Substitutions in a minibinder against cytidine deaminase

The starting design was an 81-residue minibinder that laid its second and third helices against a patch of cytidine deaminase made largely of loops and strands. Every structure and binding outcome here came from a model, and none was measured.

The target: MNSHTYEFSYEVADDISQLNADDVALLNQARSVTAQAYAPYSNFRVGAAARLSNGAIITGTNQENASYPVAICAERVLLGNAATQYPGVAIDTLAISYASDHQSSDHPISPCGMCRQALLEYENRTHQPIRLLLSGQSGKIYIIHTTSSLLPLAFTGEEL

The starting binder: AGIIASLLALLDSVVKVLRKAAKTLPPEEQKRIEKNLDTARDSLRDTIEKTDPGDPEQITKALTQIASFSSTFARQIERRA

Modelled complex:
């Protein structure tokens, strides 16, 4: 019986001032678009903004439902928009932010497991790593170099 | 010619510069970048061709998108170099 180790590296910026101008602009859009989310049940508004390889910006917000299996996360809303409006075009960078009525929104959040799977599928179909900027409305920012790092041993189309 | 033709010429010039920069990459990375570049360039060309040349806001948006396209690929090449 042999043990194996998985590890990956990510960067932590102390605040938005340490990011390059393009990442600052993108994260600000993710932060701003949280106001457009439909989150009456949790009051936890998530905003996502992506810079696509063709230079376009696409956004998404979480859309809650009283029957919460019907709800769609901000990342999946964004992916649908991107794939429909710009078929085949890769995502370079995706920023995710949130605004909560019940806490300071001052630390990063990560995509949920379903969103990690959806992002990985998009990354694979476009053959381009998706960089993630994970942040609240303020505070530290996690920079993940590729979404595949967040889903080790993932189920992919290679299994079918 | 006109404004649309000028925007397309600018895009073509940016693509030439990016292809030259991509030659600094290992062969498999160069091929991957160039394929994504071609897909993004074709998508952006379509957007430019649909731009109303009489609408200054649409022209500004197209220029901004070309600049974003350029900086995005330049950073991707730099990250892989």
């Amino acid at each position: 019986m042999n043990s194996h180790t998985y590890e990956f590296s990510y960067e932590v910026a102390d605040d938005i001032s340490q990011l390059n101008a393009d990442d600052v602009a993108l994260l600000n859009q993710a932060r701003s678009v949280t106001a457009q989310a439909y989150a009456p049940y949790s009051n936890f508004r998530v905003g996502a903004a992506a810079r696509l390889s063709n230079g376009a910006i696409i956004t998404g917000t979480n859309q809650e439902n009283a029957s919460y299996p019907v709800a769609i996360c901000a990342e999946r809303v964004l992916l649908g928009n991107a794939a429909t409006q710009y078929p085949g075009v890769a995502i370079d960078t995706l920023a995710i932010s949130y605004a909560s009525d019940h806490q300071s929104s001052d630390h990063p959040i990560s995509p949920c497991g379903m969103c990690r799977q959806a992002l990985l599928e998009y990354e694979n179909r476009t053959h381009q790593p998706i960089r993630l900027l994970l942040s609240g409305q303020s505070g530290k920012i996690y920079i993940i170099h590729t979404t595949s790092s967040l889903l080790p041993l993932a189920f992919t189309g290679e299994e079918l | 010619a006109g404004i649309i033709a000028s925007l397309l010429a600018l895009l073509d010039s940016v693509v030439k510069v990016l292809r030259k920069a991509a030659k600094t990459l290992p062969p498999e990375e160069q091929k991957r970048i160039e394929k994504n570049l071609d897909t993004a360039r074709d998508s952006l060309r379509d957007t430019i061709e649909k731009t109303d040349p009489g609408d200054p806001e649409q022209i500004t948006k197209a220029l901004t998108q070309i600049a974003s396209f350029s900086s995005t690929f330049a950073r991707q090449i730099e990250r892989r170099a």

From helix 2, Asn36 reached the backbone of target His127, and Thr39 rested on target Gly88 and Val89. Binder Ala40, Ser43, Gln65, Ser68, Phe69 and Phe73 gathered around the target's Ser53 to Ala56 stretch. Farther along helix 3, Arg75 and Arg79 formed salt bridges with target Asp22 and Asp92, respectively. Each variant was made from, and compared with, the best design so far, the incumbent.

The T39V variant was predicted to engage the target more strongly than the starting design. Like threonine, valine lay against target Gly88 and Val89, but with a methyl replacing the hydroxyl, which probably suited this nonpolar spot. It became the incumbent.

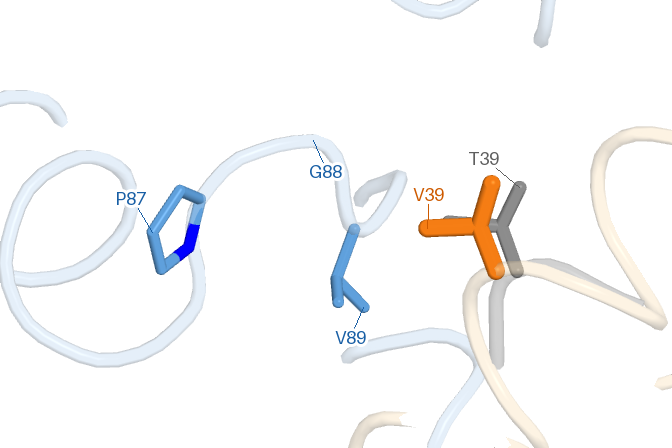
T39V beside target Pro87, Gly88 and Val89, with the old side chain gray, the new one orange and target residues blue. Here and below, any dashes link polar atoms that lie close in one sampled model; the discussion ignores those that don't recur across predictions.

Together, V39T and Q65K sharply decreased predicted affinity. Binder Gln65 had hydrogen-bonded to the backbone of target Asn54 and leaned on Gly55 and Ala56. Lysine may have fitted that uncharged surface poorly, but Val39 was gone too, and the variant could not be placed reliably.

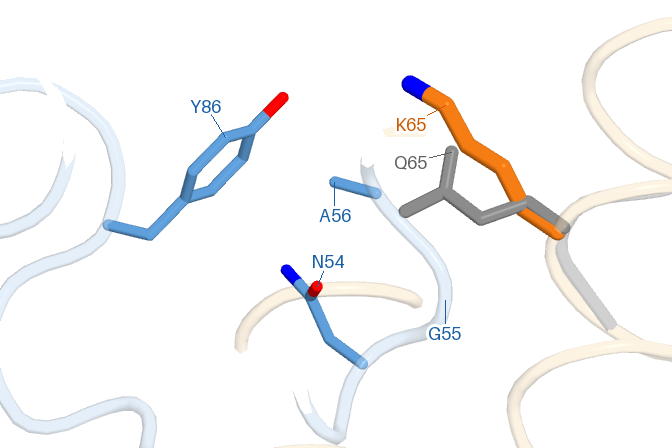
Q65K laid onto the earlier pose, near target Asn54, Gly55, Ala56 and Tyr86.

The computed affinity of the N36D variant came out far behind the incumbent's. Asparagine had hydrogen-bonded to the backbone of target Thr126 and His127. No dependable pose emerged, but aspartate lacks the amide's donor group and would plausibly be repelled by backbone carbonyls.

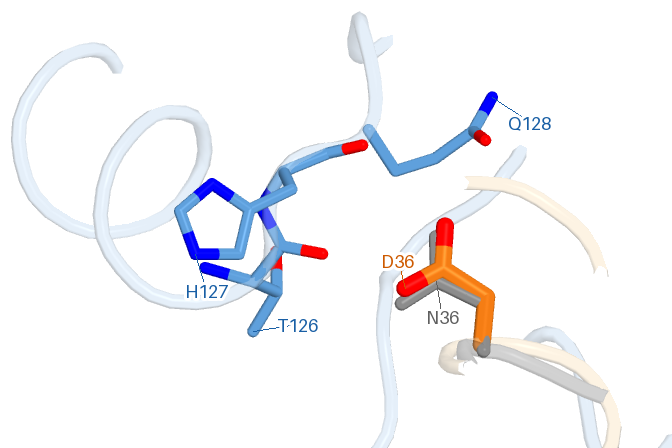
N36D laid onto the earlier pose, near target Thr126, His127 and Gln128.

With Q65Y, T72Y and R75W, the binder was expected to bind much less tightly. Bulky aromatics replaced the residues that had met target Asn54, Asp92 and Asp22, respectively. Crowding or the missing salt bridge could have been responsible, though the variant's position was too uncertain to tell.

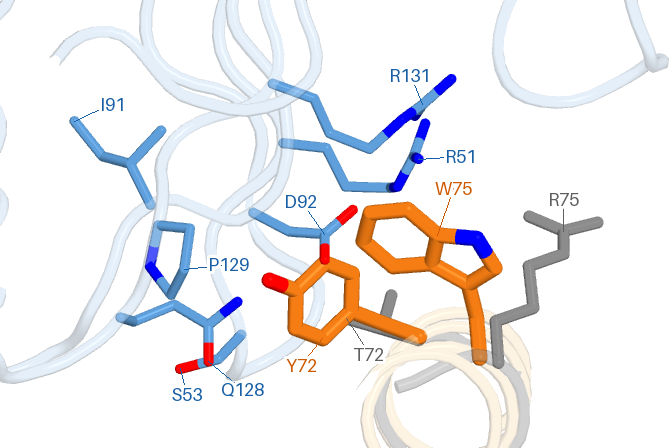
T72Y and R75W laid onto the earlier pose, near target Arg51, Asp92 and Arg131.

For predicted binding, R32Q with V39T was roughly neutral. Binder Arg32 had hydrogen-bonded to target His127 and Gln128, whereas glutamine only rested against His127. Binder Arg80 picked up bonds to those partners, perhaps compensating, and Thr39 kept valine's neighbours. The incumbent stayed.

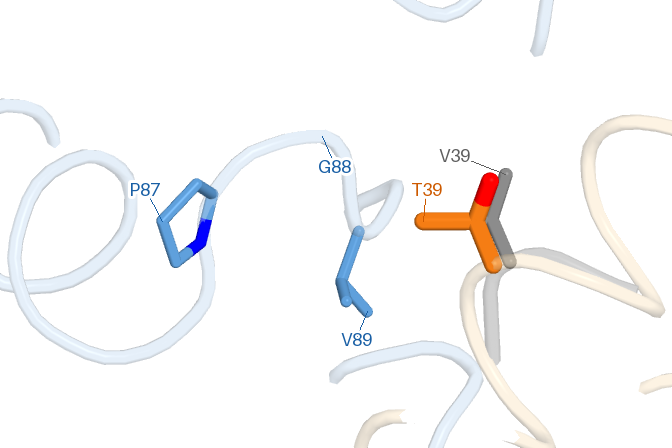
V39T beside target Pro87, Gly88 and Val89.

What R32T and Q65Y produced was far weaker modelled binding. Both removed side chains that had bonded to target backbone, at His127 and Asn54. As with the earlier Tyr65 variant, no convincing pose appeared, which cast suspicion on tyrosine without isolating it.

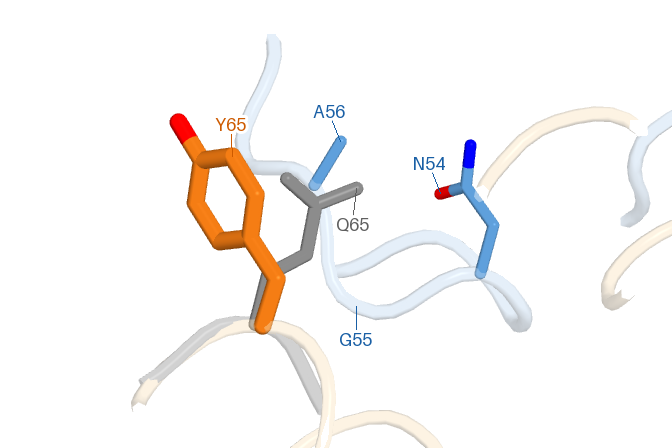
Q65Y laid onto the earlier pose, near target Asn54, Gly55 and Ala56.

The variant carrying R32I and S68A was predicted to engage the target more strongly than the incumbent. Ile32 kept contact with target His127 without arginine's hydrogen bonds, and Ala68 sat on target Gly55, where a small nonpolar group may have fitted better. Binder Asn36 lost its bond to target His127, while binder Arg80 gained bonds to His127 and Gln128, and binder Gln76 to target Ser53. Both substitutions were carried forward, sharing the credit.

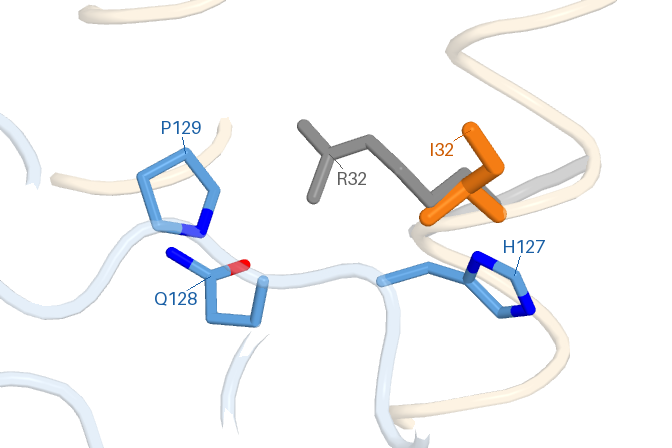
R32I beside target His127, Gln128 and Pro129.

The N36Q and Q76H pair greatly decreased computed affinity. Histidine lost the hydrogen bonds that Gln76 had made to target Ser53 and Asp92, and the longer Gln36 bonded to the backbone of target His127 instead of Thr126. Binder Arg80 also released target Gln128, suggesting a polar network sensitive to side-chain geometry.

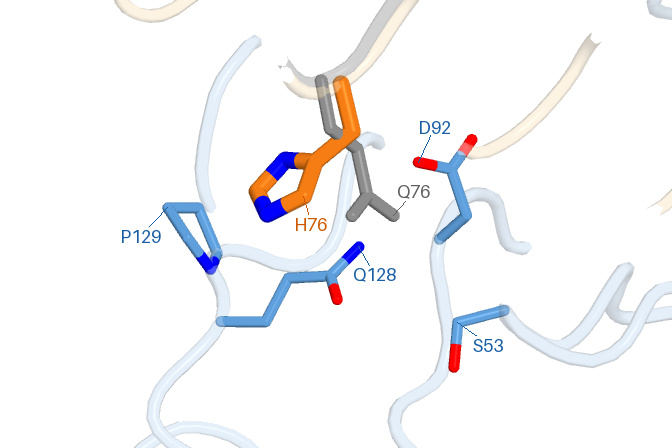
Q76H beside target Ser53, Asp92, Gln128 and Pro129.

The predicted affinity of the I33M, T47D and F73L variant came out ahead. Where Thr47 had made no lasting contact, Asp47 lay against target Tyr86 and hydrogen-bonded to it. Met33 had no steady partner, and Leu73 kept phenylalanine's contact with target Ser53. The new bond was the likeliest explanation, though it was not tested alone, and all three substitutions entered the incumbent.

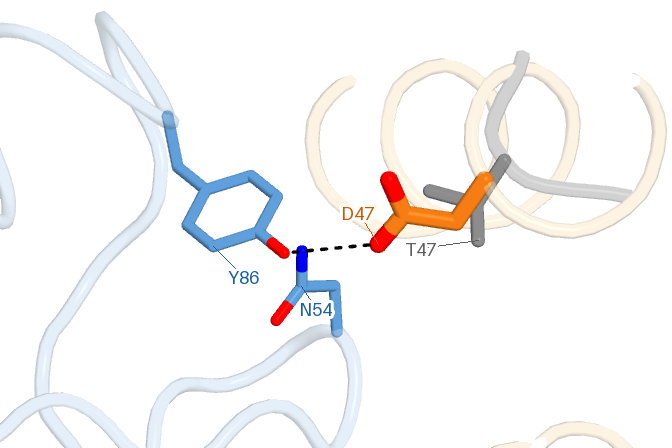
T47D beside target Asn54 and Tyr86.

With N36W, S71Y and R75S, the binder was expected to hold far less tightly. It gave up the amide that bonded to target Thr126 and the charge that paired with target Asp22, while adding large rings. Without a trustworthy pose, these effects could not be separated.

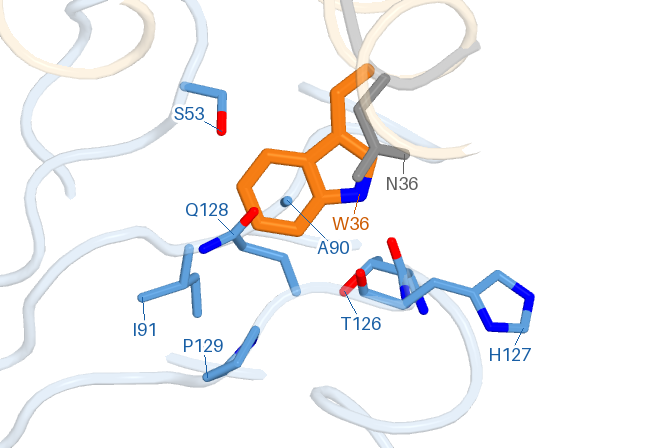
N36W laid onto the earlier pose, near target Ser53, Thr126, His127 and Gln128.

For modelled binding, I32L, S43I and T72D together were severely detrimental. Isoleucine could not reproduce the hydrogen bond from Ser43 to target Asn54, and Asp72 would have brought negative charge beside target Asp92. Either seemed a likelier cause than replacing the peripheral Ile32, but the binding mode was unresolved.

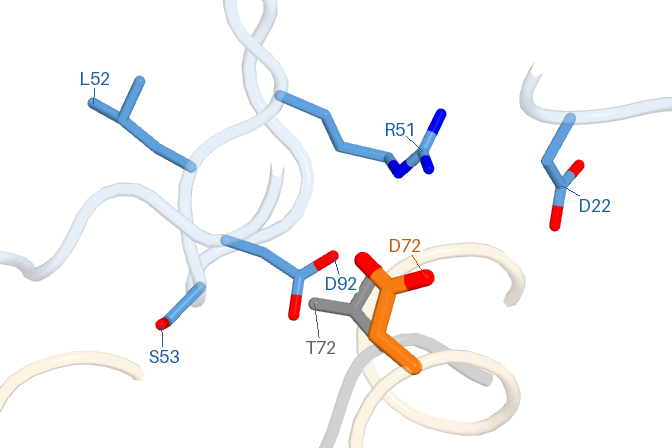
T72D laid onto the earlier pose, near target Asp22, Arg51, Ser53 and Asp92.

What L44F, Q65K and R79K produced was much weaker predicted binding. Phe44, like leucine, only grazed target Asn54. Lys65 lost the bond to that residue's backbone, and Lys79, despite keeping the charge, lost the salt bridge to target Asp92. Binder Arg75 switched from target Asp22 to Asp92, apparently without making up the loss.

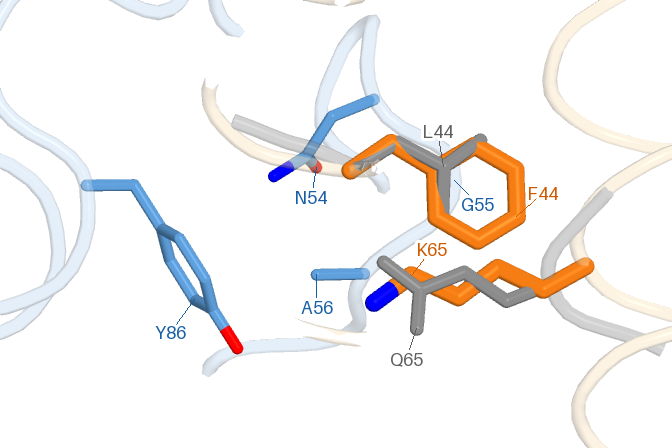
Q65K and L44F beside target Asn54, Gly55, Ala56 and Tyr86.

The Q65H variant was predicted to engage the target less strongly than the incumbent. Histidine kept glutamine's contacts and even added a bond to the backbone of target Ala56, although binder Asp47 no longer nestled against target Tyr86. The contacts did not clearly explain the decline.

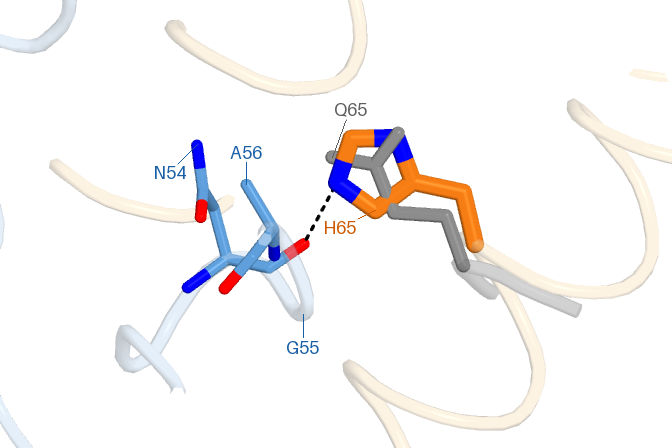
Q65H beside target Asn54, Gly55 and Ala56.

Combining V39T with Q65I decreased computed affinity. Thr39 still met target Gly88 and Val89, but Ile65 could offer no side-chain hydrogen bond and merely brushed target Asn54 and Gly55. Both substitutions may have contributed.

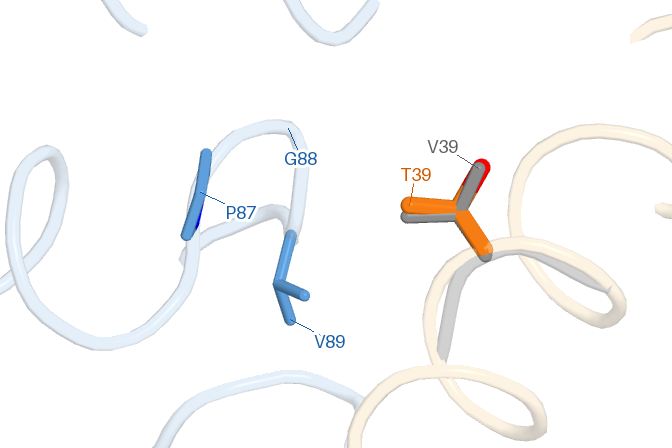
V39T beside target Pro87, Gly88 and Val89.

The modelled affinity of the L44Y variant fell far behind. Neither leucine nor tyrosine made much contact with target Asn54, yet binder Asp47 lost its hold on target Tyr86, and binder Gln65 came away from target Ala56. The larger ring probably acted indirectly, by disturbing its neighbours.

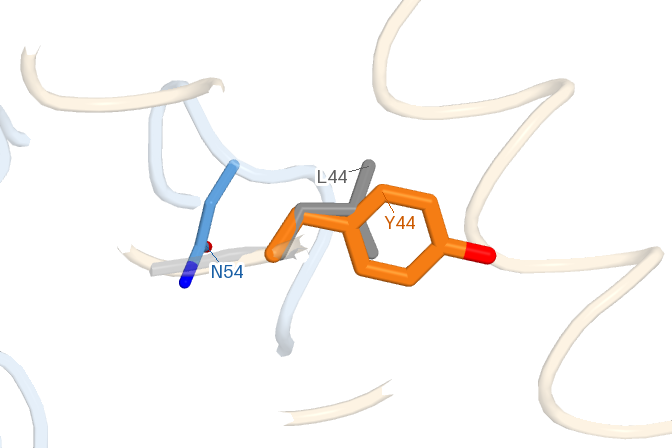
L44Y beside target Asn54.

With D47L, Q65N and R79N, the binder was expected to bind less tightly. Leu47 touched target Tyr86 without a hydrogen bond, the shorter Asn65 scarcely reached target Asn54, and Asn79 lost the salt bridge to target Asp92. Binder Arg75 picked up that acid, which may have softened the loss.

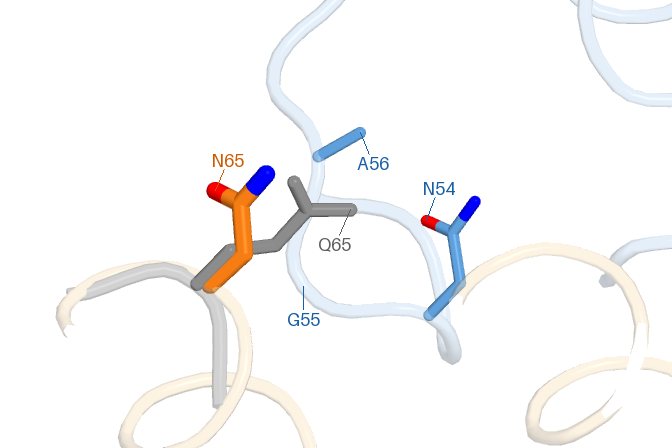
Q65N beside target Asn54, Gly55 and Ala56.

For predicted binding, A40I, S71A and R75E were strongly detrimental. Ala40 had sat against target Ser53 and Asn54, perhaps leaving no room for isoleucine, and Glu75 would have faced target Asp22 with a like charge. Ser71 had only skimmed that acid. No reliable pose was available to check either explanation.

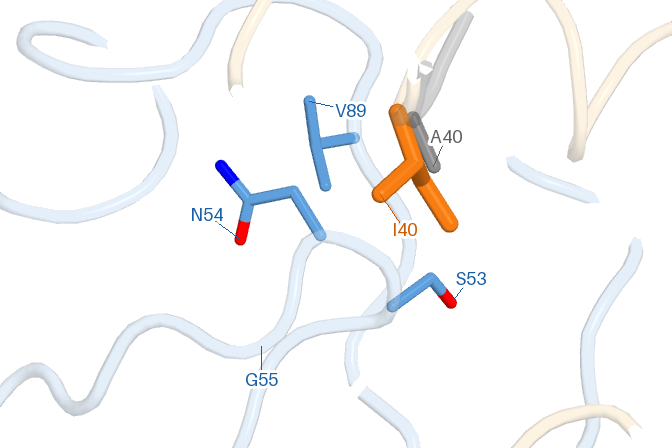
A40I laid onto the earlier pose, near target Ser53, Asn54, Gly55 and Val89.

What I32Q produced was essentially unaltered computed binding. Glutamine made fuller contact with target His127, and binder Asn36 moved its backbone bond from target Thr126 to His127. Position 32 seemed to accept either side chain, and Ile32 was retained.

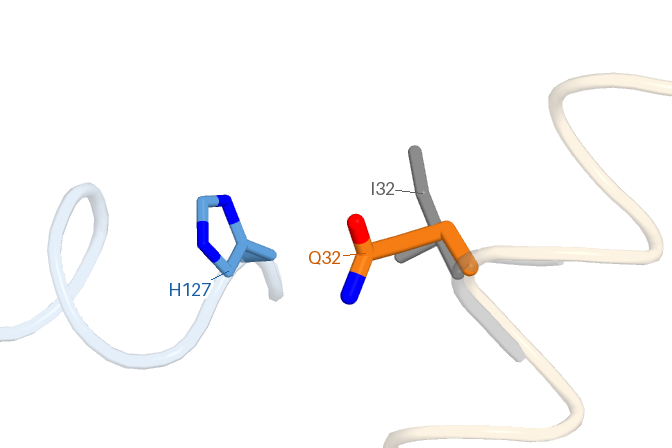
I32Q beside target His127.

The best design overall carried R32I, I33M, T39V, T47D, S68A and F73L. It was predicted to bind far better than the start, with a confidently modelled interface.

Its sequence: AGIIASLLALLDSVVKVLRKAAKTLPPEEQKIMEKNLDVARDSLRDDIEKTDPGDPEQITKALTQIAAFSSTLARQIERRA

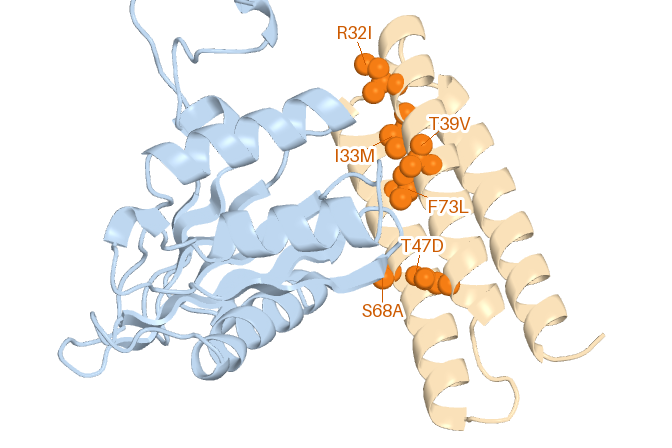
The final complex, with the target pale blue, the binder pale orange and side chains that differ from the start as orange spheres.

For this target, the predictions favored a close fit around its Ser53 to Ala56 stretch, with small binder residues, Ala40, Ser43 and Ala68, and with Gln65 bonding to the backbone. Every variant that replaced Gln65 fared worse, although only histidine was tested alone. They also favored nonpolar Val39 against target Gly88 and Val89, and the neutral amide of Asn36 at the backbone near target Thr126.

Around that centre, the favored binder offered polar partners: Asp47 for target Tyr86, Gln76 for target Ser53 and Asp92, Arg80 for target His127 and Gln128, and Arg75 and Arg79 for target Asp22 and Asp92. Support for these came from contacts and combined substitutions. The predictions argued most directly against aspartate at binder position 36 and tyrosine at 44, and more tentatively against added bulk at 40, acids at 72 or 75, and giving up the salt-bridging arginines.